The target was an ABM domain-containing protein from Bacillales.

Target sequence: MSQFSLFGKFTVEEENRDLLADILLEAAESMKEQEACEVYIVSVSESEADAVYVYETWRDEEAHQASLSLEVTQKLISRAKPIITGMERIQSLKTLGGKGV

Starting antibody Fv, numbered sequentially along each chain: VH: DVQLQESGPSLVKPSQTLSLTCSVTGDSKISGPWSWIRKFPGNRLEYMGFVLLRGAAYYNPSLKSRISITRDTSKNQYYLDLNSVTTEDTATYYCANILEDYWGQGTLVTVSA VL: DIVLTQSPATLSVTPGNSVSLSCRASQSVDDDLHWYQQKSHESPRLLIKYADELQSGIPSRFSGSGSGTDFTLSINSVETEDFGMYFCQQINSLPYTFGGGTKLEIK

This is the structural model for those sequences.
């Protein structure tokens, strides 16, 4: 019943933040073809020149787990690996509802 | 079927800017990176850089001050500009999407007075 | 930059025999190592991705092995269509780099 959400952070060298943001936004565009993905939002903070944030909402945790095998996810990983310096899952969330979901 | 085709001059004079176009045709979900790679005489390959669909680009540090890779998404075209060329820039230039294994046929560019 | 050293520079083989081509990296590239074939006047063709994954449409006589710094491309029972240049490429770190190539020629 409840949706599954993730909030994560990727770190890069400052010169590579725009590259990572573009890589993630291309993945976000591809998610329009994934019915199980309800939200996929890429964000940066003006106060953190070395970070890109992603907020995702999936129909359930199993759908998110299955997404890790998708070609778009595999391509995201291969493109991001050479430039990321770290990644963190800030929180996994049970999404109860709201505007936009 | 996705196809990549390089176009541009085959002869460029030293100190000029080498400008090449990669035209992409065919139905594709391919998002990039769209790369330029060159092969020198003697079979040495060099990765020059890439541009992503939204415009962010990476340049090999060996070329950083001389190279620009851009795109025009309305034309599905990707561009290489390499300024201040010398005879050492004589090579066959390829556009490619190496993650999807799409390569153009390559275009030989000779830099000569 | 990560340097990829390929050996031998030239390898002569009689069709039907098997060969191995070496690629050595100056530092670990994990399994982020690809193998390409390039014939005269053609663009490169991907044979093996991620050290050991055979690309769709490539004959099963091609195989790859290795990880870290030492990688091998093997061709079992070489056919006349296999002659040409073979390059390894790492995609572990930017800039991506290629090896100097091995020329496979028919004896």
């Amino acid at each position: 019943m409840s949706q599954f959400s993730l909030f994560g952070k990727f770190t890069v060298e400052e010169e590579n933040r725009d590259l990572l943001a573009d890589i993630l936004l291309e993945a976000a565009e591809s998610m329009k073809e994934q019915e199980a993905c309800e939200v996929y939002i890429v964000s940066v903070s003006e106060s953190e020149a070395d970070a890109v944030y992603v907020y995702e909402t999936w129909r359930d945790e199993e759908a998110h787990q299955a997404s890790l095998s998708l070609e778009v996810t595999q391509k995201l990983i291969s493109r991001a690996k050479p430039i990321i310096t770290g990644m963190e899952r800030i929180q996994s969330l049970k999404t109860l509802g709201g505007k936009g979901v | 079927d996705v196809q990549l085709q390089e176009s541009g001059p085959s002869l460029v004079k030293p100190s000029q800017t080498l400008s090449l176009t990669c035209s992409v045709t065919g139905d594709s979900k391919i998002s990039g990176p769209w790369s330029w790679i060159r092969k020198f005489p003697g079979n040495r390959l060099e990765y020059m850089g890439f541009v992503l669909l939204r415009g962010a680009a990476y340049y090999n540090p060996s070329l950083k001050s001389r190279i620009s890779i851009t795109r025009d998404t309305s034309k599905n075209q990707y561009y290489l500009d390499l300024n201040s060329v010398t005879t050492e820039d004589t090579a066959t230039y390829y556009c490619a999407n190496i993650l999807e294994d799409y390569w153009g046929q390559g275009t030989l560019v000779t830099v000569s007075a | 930059d990560i340097v990829l050293t390929q050996s031998p520079a030239t390898l002569s083989v009689t069709p039907g025999n098997s060969v191995s081509l070496s690629c050595r990296a100056s530092q670990s590239v994990d399994d982020d190592l690809h193998w390409y074939q390039q014939k005269s006047h053609e663009s490169p063709r991907l044979l093996i991705k991620y050290a050991d994954e055979l690309q769709s449409g490539i004959p099963s006589r091609f195989s790859g092995s290795g990880s870290g710094t030492d990688f091998t491309l093997s061709i079992n029972s070489v056919e006349t269509e296999d002659f040409g240049m073979y390059f390894c490429q790492q995609i572990n770190s930017l800039p991506y780099t290629f090896g100097g190539g091995t020329k496979l020629e028919i004896k």

All structures and effects described here were computed, not measured, with each effect resting on a prediction of the interface.

The first round made heavy Ala56Ser in CDR-H2, where the alanine lay against target Leu19 and Asp22 and hydrogen-bonded to Asp22 through its backbone. The mutation was predicted to stabilize the complex, and this design became the parent. Serine preserved those contacts and added a side-chain hydrogen bond to Asp22, the likely source of the gain.

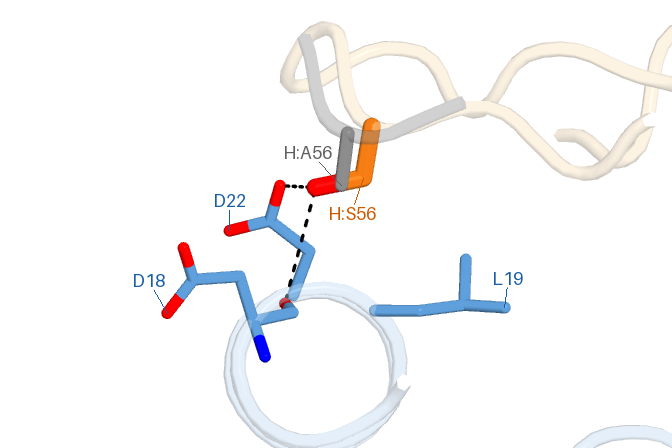
Heavy Ala56Ser, with the old side chain in gray, the new one in orange and target Asp18, Leu19 and Asp22 in blue. These views use one predicted model apiece and draw its polar contacts as dashes; some don't hold up in repeat predictions, and the text doesn't count them.

Light Leu94Glu replaced a CDR-L3 leucine resting on target Pro82. It was predicted to destabilize the complex and was dropped. Glutamate touched target Pro82 and Ile83 and made a backbone hydrogen bond to Pro82, but heavy Ser56 lost its backbone bond to target Asp22. Placing a charge against nonpolar residues may have cost more than the added contacts returned.

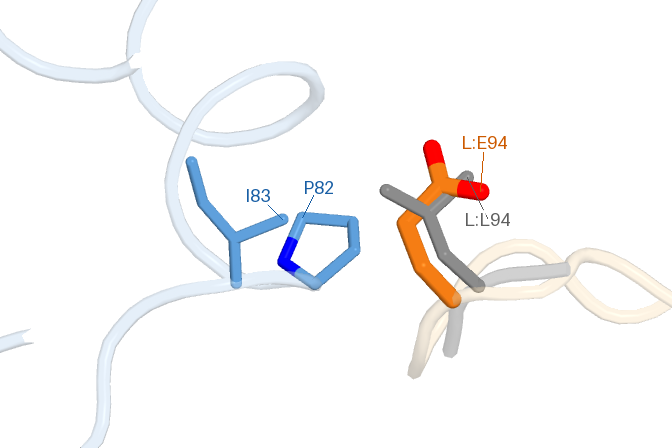
Light Leu94Glu beside target Pro82 and Ile83.

Heavy Ser56Asn/Glu100Gln altered both the serine bonded to target Asp22 and a CDR-H3 glutamate that formed a salt bridge with target Lys75, close to the like charge of target Glu71. The pair was predicted to destabilize the complex severely, so the parent stayed. No reliable binding geometry emerged, and the two effects could not be separated.

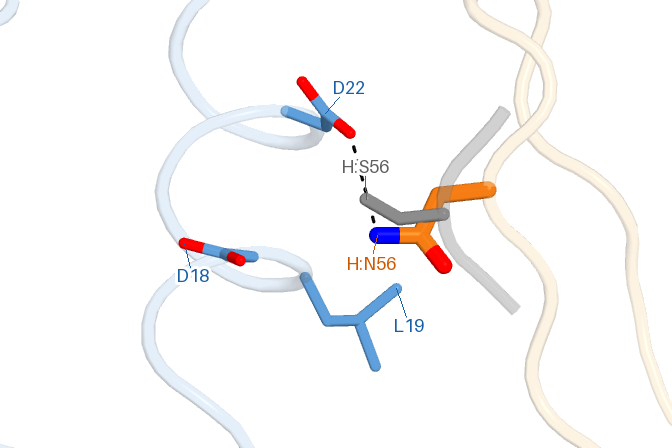
Heavy Ser56Asn with target Asp18, Leu19 and Asp22.

In CDR-H1, heavy Ser31Leu/Pro33Gln changed residues touching target Glu26 and Arg79, respectively. Together they were predicted to stabilize the complex, and both were carried forward. Leucine still met Glu26, glutamine only grazed Arg79, and light Tyr50 gained a hydrogen bond to target Ser78. The loop may have settled more favorably, but neither mutation could be credited individually.

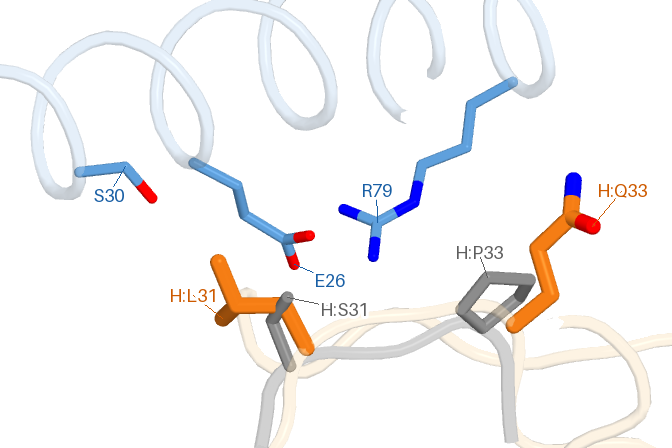
Heavy Ser31Leu/Pro33Gln with target Glu26, Ser30 and Arg79.

Heavy Arg54Val exchanged a CDR-H2 arginine that lay along target Asp22, Leu25 and Glu26 and formed a salt bridge with Asp22. Predicted to destabilize the complex greatly, it was rejected. Valine reached only Asp22, and heavy Ser56 lost its backbone bond to that residue. This acidic stretch of helix probably favored both the length and the positive charge of arginine.

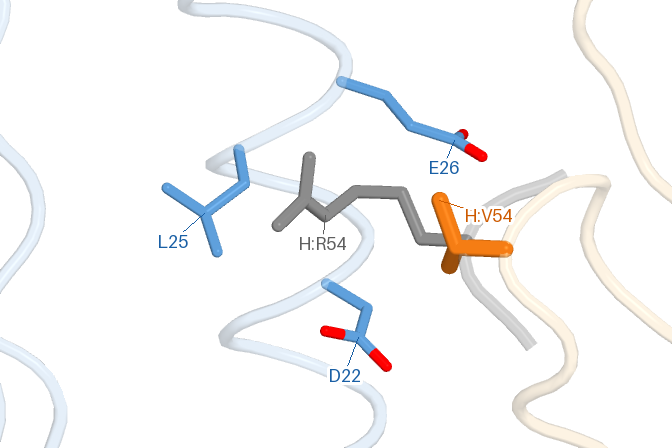
Heavy Arg54Val facing target Asp22, Leu25 and Glu26.

The next round combined heavy Arg54Tyr/light Leu94Phe, putting aromatic rings in place of the arginine paired with target Asp22 and the leucine on target Pro82. The combination was predicted to destabilize the complex sharply and was discarded. The antibody could not be placed with confidence. Losing the salt bridge was a plausible contributor, although either mutation could have been responsible.

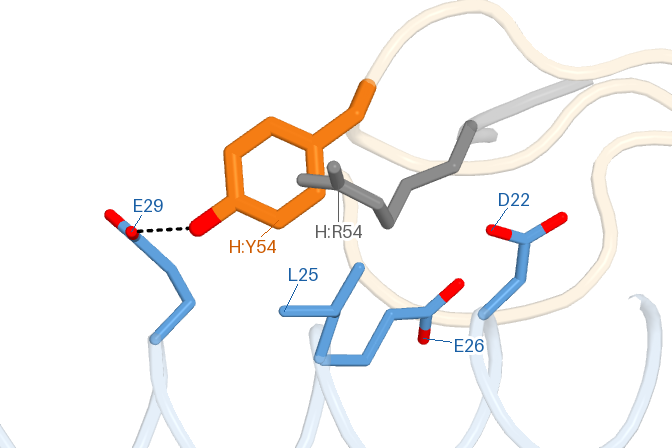
Heavy Arg54Tyr near target Asp22, Leu25, Glu26 and Glu29.

Light Asp32Trp replaced a CDR-L1 aspartate whose partner in a salt bridge was target Lys81. The parent was retained, as the mutation was predicted to destabilize the complex. Tryptophan spread over target Ile77, Ser78 and Lys81, and light Asn92 gained a hydrogen bond to Lys81. However, light Tyr50 lost its bond to target Ser78, and heavy Glu100 approached target Glu71. The bulky ring may have disturbed the surrounding fit.

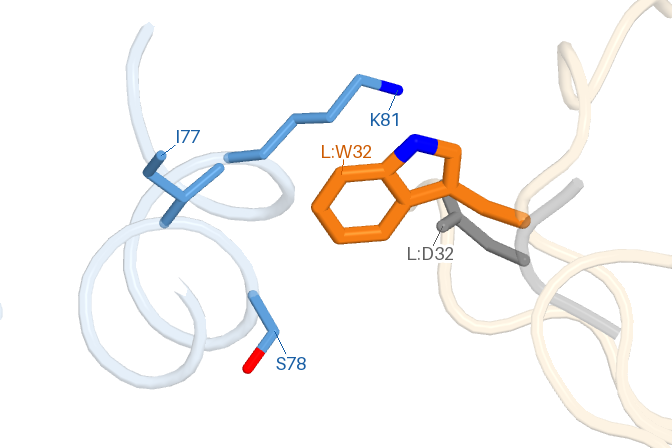
Light Asp32Trp against target Ile77, Ser78 and Lys81.

Light Leu94Phe was then tried alone, again replacing the leucine on target Pro82. It was predicted to destabilize the complex heavily and was not kept. Without a dependable pose, no contacts could explain why. Phenylalanine was thus enough for a large predicted loss, leaving the effect of heavy Arg54Tyr unresolved.

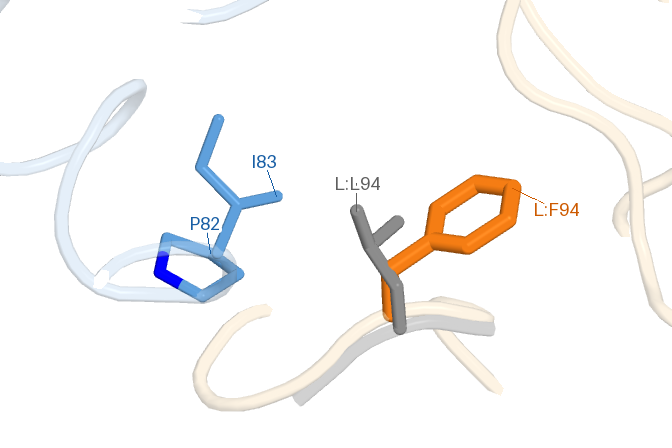
Light Leu94Phe laid onto the parent's pose, near target Pro82 and Ile83.

Heavy Ser56Ile returned to the serine, which in this parent touched target Leu19 and hydrogen-bonded to target Asp22 and the backbone of target Asp18. Isoleucine was predicted to destabilize the complex, so serine remained. The new residue lay against Leu19 and Asp22 without any of those bonds, while heavy Leu52 lost contact with target Ile23. Nonpolar bulk seemed a poor substitute for the hydroxyl.

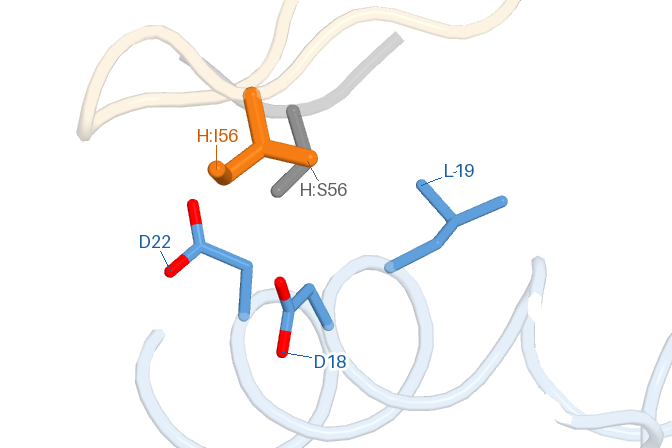
Heavy Ser56Ile beside target Asp18, Leu19 and Asp22.

Heavy Ile30Thr changed a CDR-H1 residue with no consistent target contact. This mutation was predicted to stabilize the complex and entered the parent. Threonine made no consistent contact either, so the interface offered no explanation, though an indirect effect on loop shape was possible.

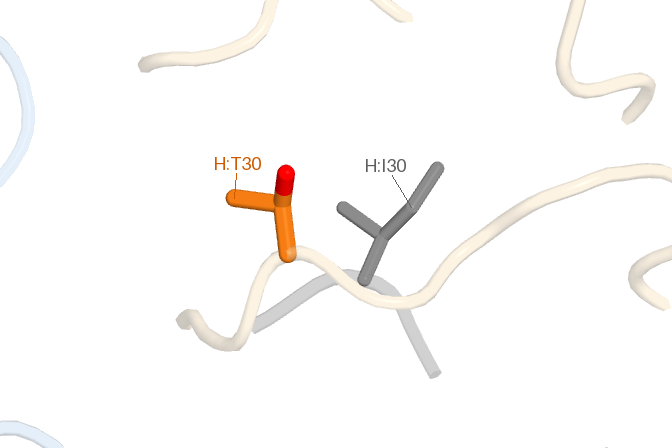
Heavy Ile30Thr, with no target residue close enough to be drawn.

Light Asp32Ser put a small neutral residue in place of the aspartate paired with target Lys81. Predicted stability was essentially unchanged, and the parent stood. Serine scarcely reached Lys81, but light Asn92 hydrogen-bonded to it, and light Lys49 formed a salt bridge with target Glu71. These gains may have compensated, suggesting that tryptophan's problem had been its bulk more than the missing charge.

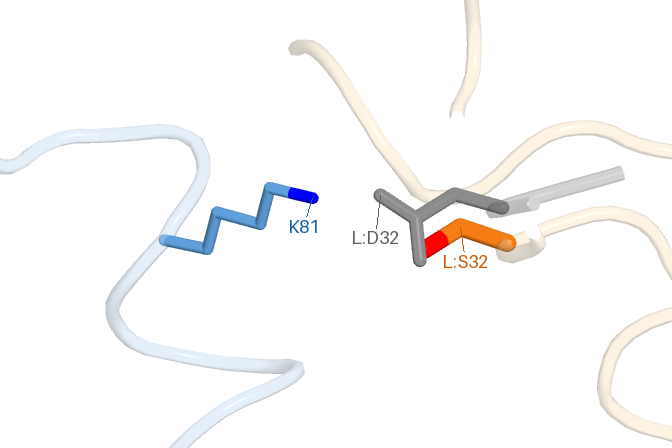
Light Asp32Ser near target Lys81.

Heavy Leu52Asn/Leu99Thr made two leucines polar: Leu52 in CDR-H2 covered target Leu19, Asp22 and Ile23, and Leu99 in CDR-H3 lay on target Arg79. The pair was predicted to destabilize the complex and was set aside. Asparagine hydrogen-bonded to Arg79 but left Leu19 and Ile23, while threonine touched target Lys75 and Arg79. Heavy Arg54 also lost its salt bridge. Reduced hydrophobic contact may have mattered, although neither mutation was isolated.

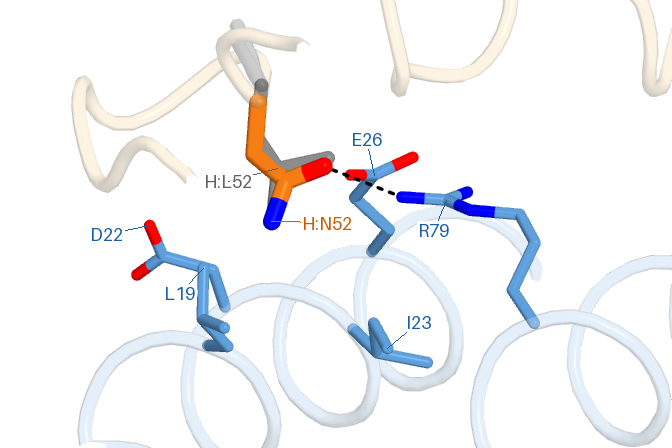
Heavy Leu52Asn with target Leu19, Asp22, Ile23, Glu26 and Arg79.

Heavy Ser56Gly/light Asn92Leu changed the serine bonded to target Asp18 and Asp22, along with a CDR-L3 asparagine that only brushed target Lys81 and Pro82. Jointly they were predicted to destabilize the complex, and neither was adopted. Leucine settled against Lys81, whereas glycine retained just the backbone bond to Asp22. Loss of the hydroxyl would fit the earlier rounds, but the leucine's share was unknown.

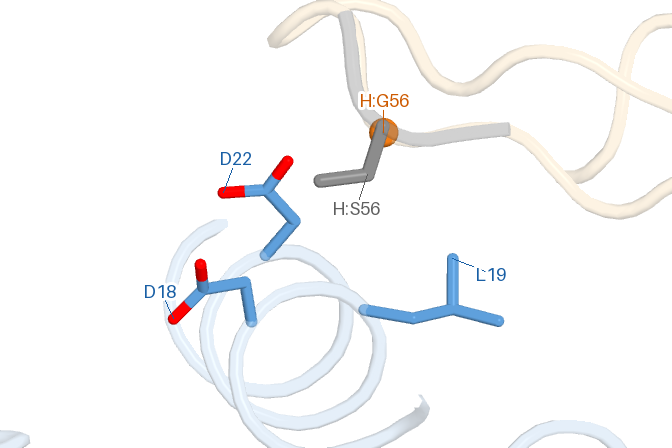
Heavy Ser56Gly with target Asp18, Leu19 and Asp22.

Heavy Glu100Leu replaced the glutamate that lay against target Lys75 and paired with its charge. It was predicted to destabilize the complex substantially and went no further. Leucine found no lasting target contact. The salt bridge was probably an important anchor, consistent with the earlier double mutant containing heavy Glu100Gln.

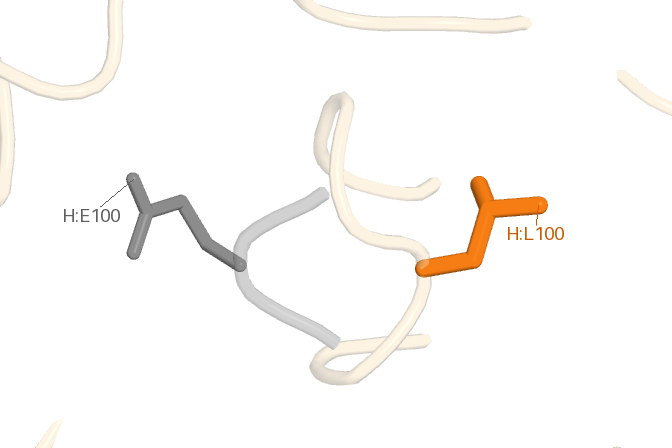
Heavy Glu100Leu, with the old binder laid onto the new pose and no target residue close enough to be drawn.

Light Leu94Tyr revisited the leucine on target Pro82. Tyrosine was predicted to destabilize the complex, leaving the parent in place. It touched target Pro82 and Ile83 and hydrogen-bonded to the backbone of target Arg79, while heavy Ser56 lost its bond to target Asp18. An aromatic ring may have fitted poorly here, with the hydroxyl helping to hold a pose that phenylalanine could not.

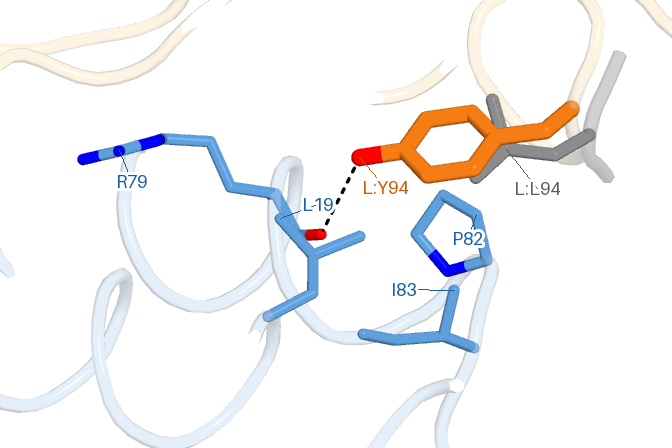
Light Leu94Tyr among target Leu19, Arg79, Pro82 and Ile83.

Heavy Phe50Leu/Leu52Ile exchanged two hydrophobic CDR-H2 residues, both touching target Leu19, with Leu52 also on target Asp22 and Ile23. The pair was predicted to leave stability about the same and was not carried forward. Leu50 made only marginal contact with Leu19, while Ile52 preserved the old contacts and added target Glu26. Backbone hydrogen bonds were gained and lost elsewhere, so the changes may have balanced out.

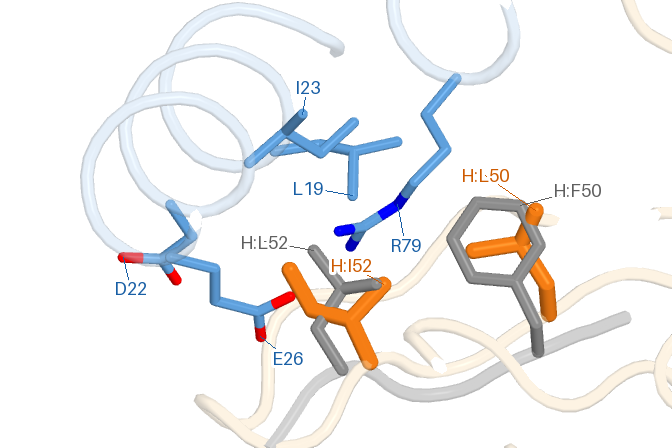
Heavy Phe50Leu/Leu52Ile with target Leu19, Asp22, Ile23, Glu26 and Arg79.

The best design carried heavy Ile30Thr/Ser31Leu/Pro33Gln/Ala56Ser with an unchanged light chain. Together these mutations were predicted to stabilize the complex greatly relative to the start. The interface was modelled with confidence, and in it heavy Gln33 hydrogen-bonded to target Arg79.

Final sequence: VH: DVQLQESGPSLVKPSQTLSLTCSVTGDSKTLGQWSWIRKFPGNRLEYMGFVLLRGSAYYNPSLKSRISITRDTSKNQYYLDLNSVTTEDTATYYCANILEDYWGQGTLVTVSA VL: DIVLTQSPATLSVTPGNSVSLSCRASQSVDDDLHWYQQKSHESPRLLIKYADELQSGIPSRFSGSGSGTDFTLSINSVETEDFGMYFCQQINSLPYTFGGGTKLEIK

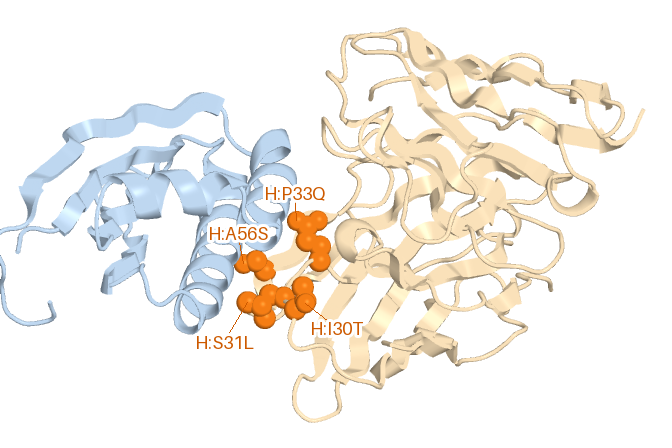
The whole final complex, with the target in pale blue, the binder in pale orange and the side chains that differ from the start as orange spheres.

The predictions favored a binder that gripped target Asp22 with a long, positive arginine at heavy 54 and a small hydroxyl-bearing serine at heavy 56, and met target Lys75 with glutamate at heavy 100. Hydrophobic residues at heavy 50 and 52 suited the patch formed by target Leu19 and Ile23, with some latitude in shape. On target Pro82, leucine at light 94 outperformed every replacement. Near target Lys81, light 32 accepted a small residue, acidic or neutral. In CDR-H1, the predictions favored Thr30 and the Leu31/Gln33 pair facing target Glu26 and Arg79.

They argued against nonpolar replacements at heavy 54, 56 and 100, making heavy 52 and 99 polar together, acidic or aromatic residues at light 94, and tryptophan at light 32. Extra contacts did not reliably improve predicted stability, particularly when existing hydrogen bonds were lost along the way.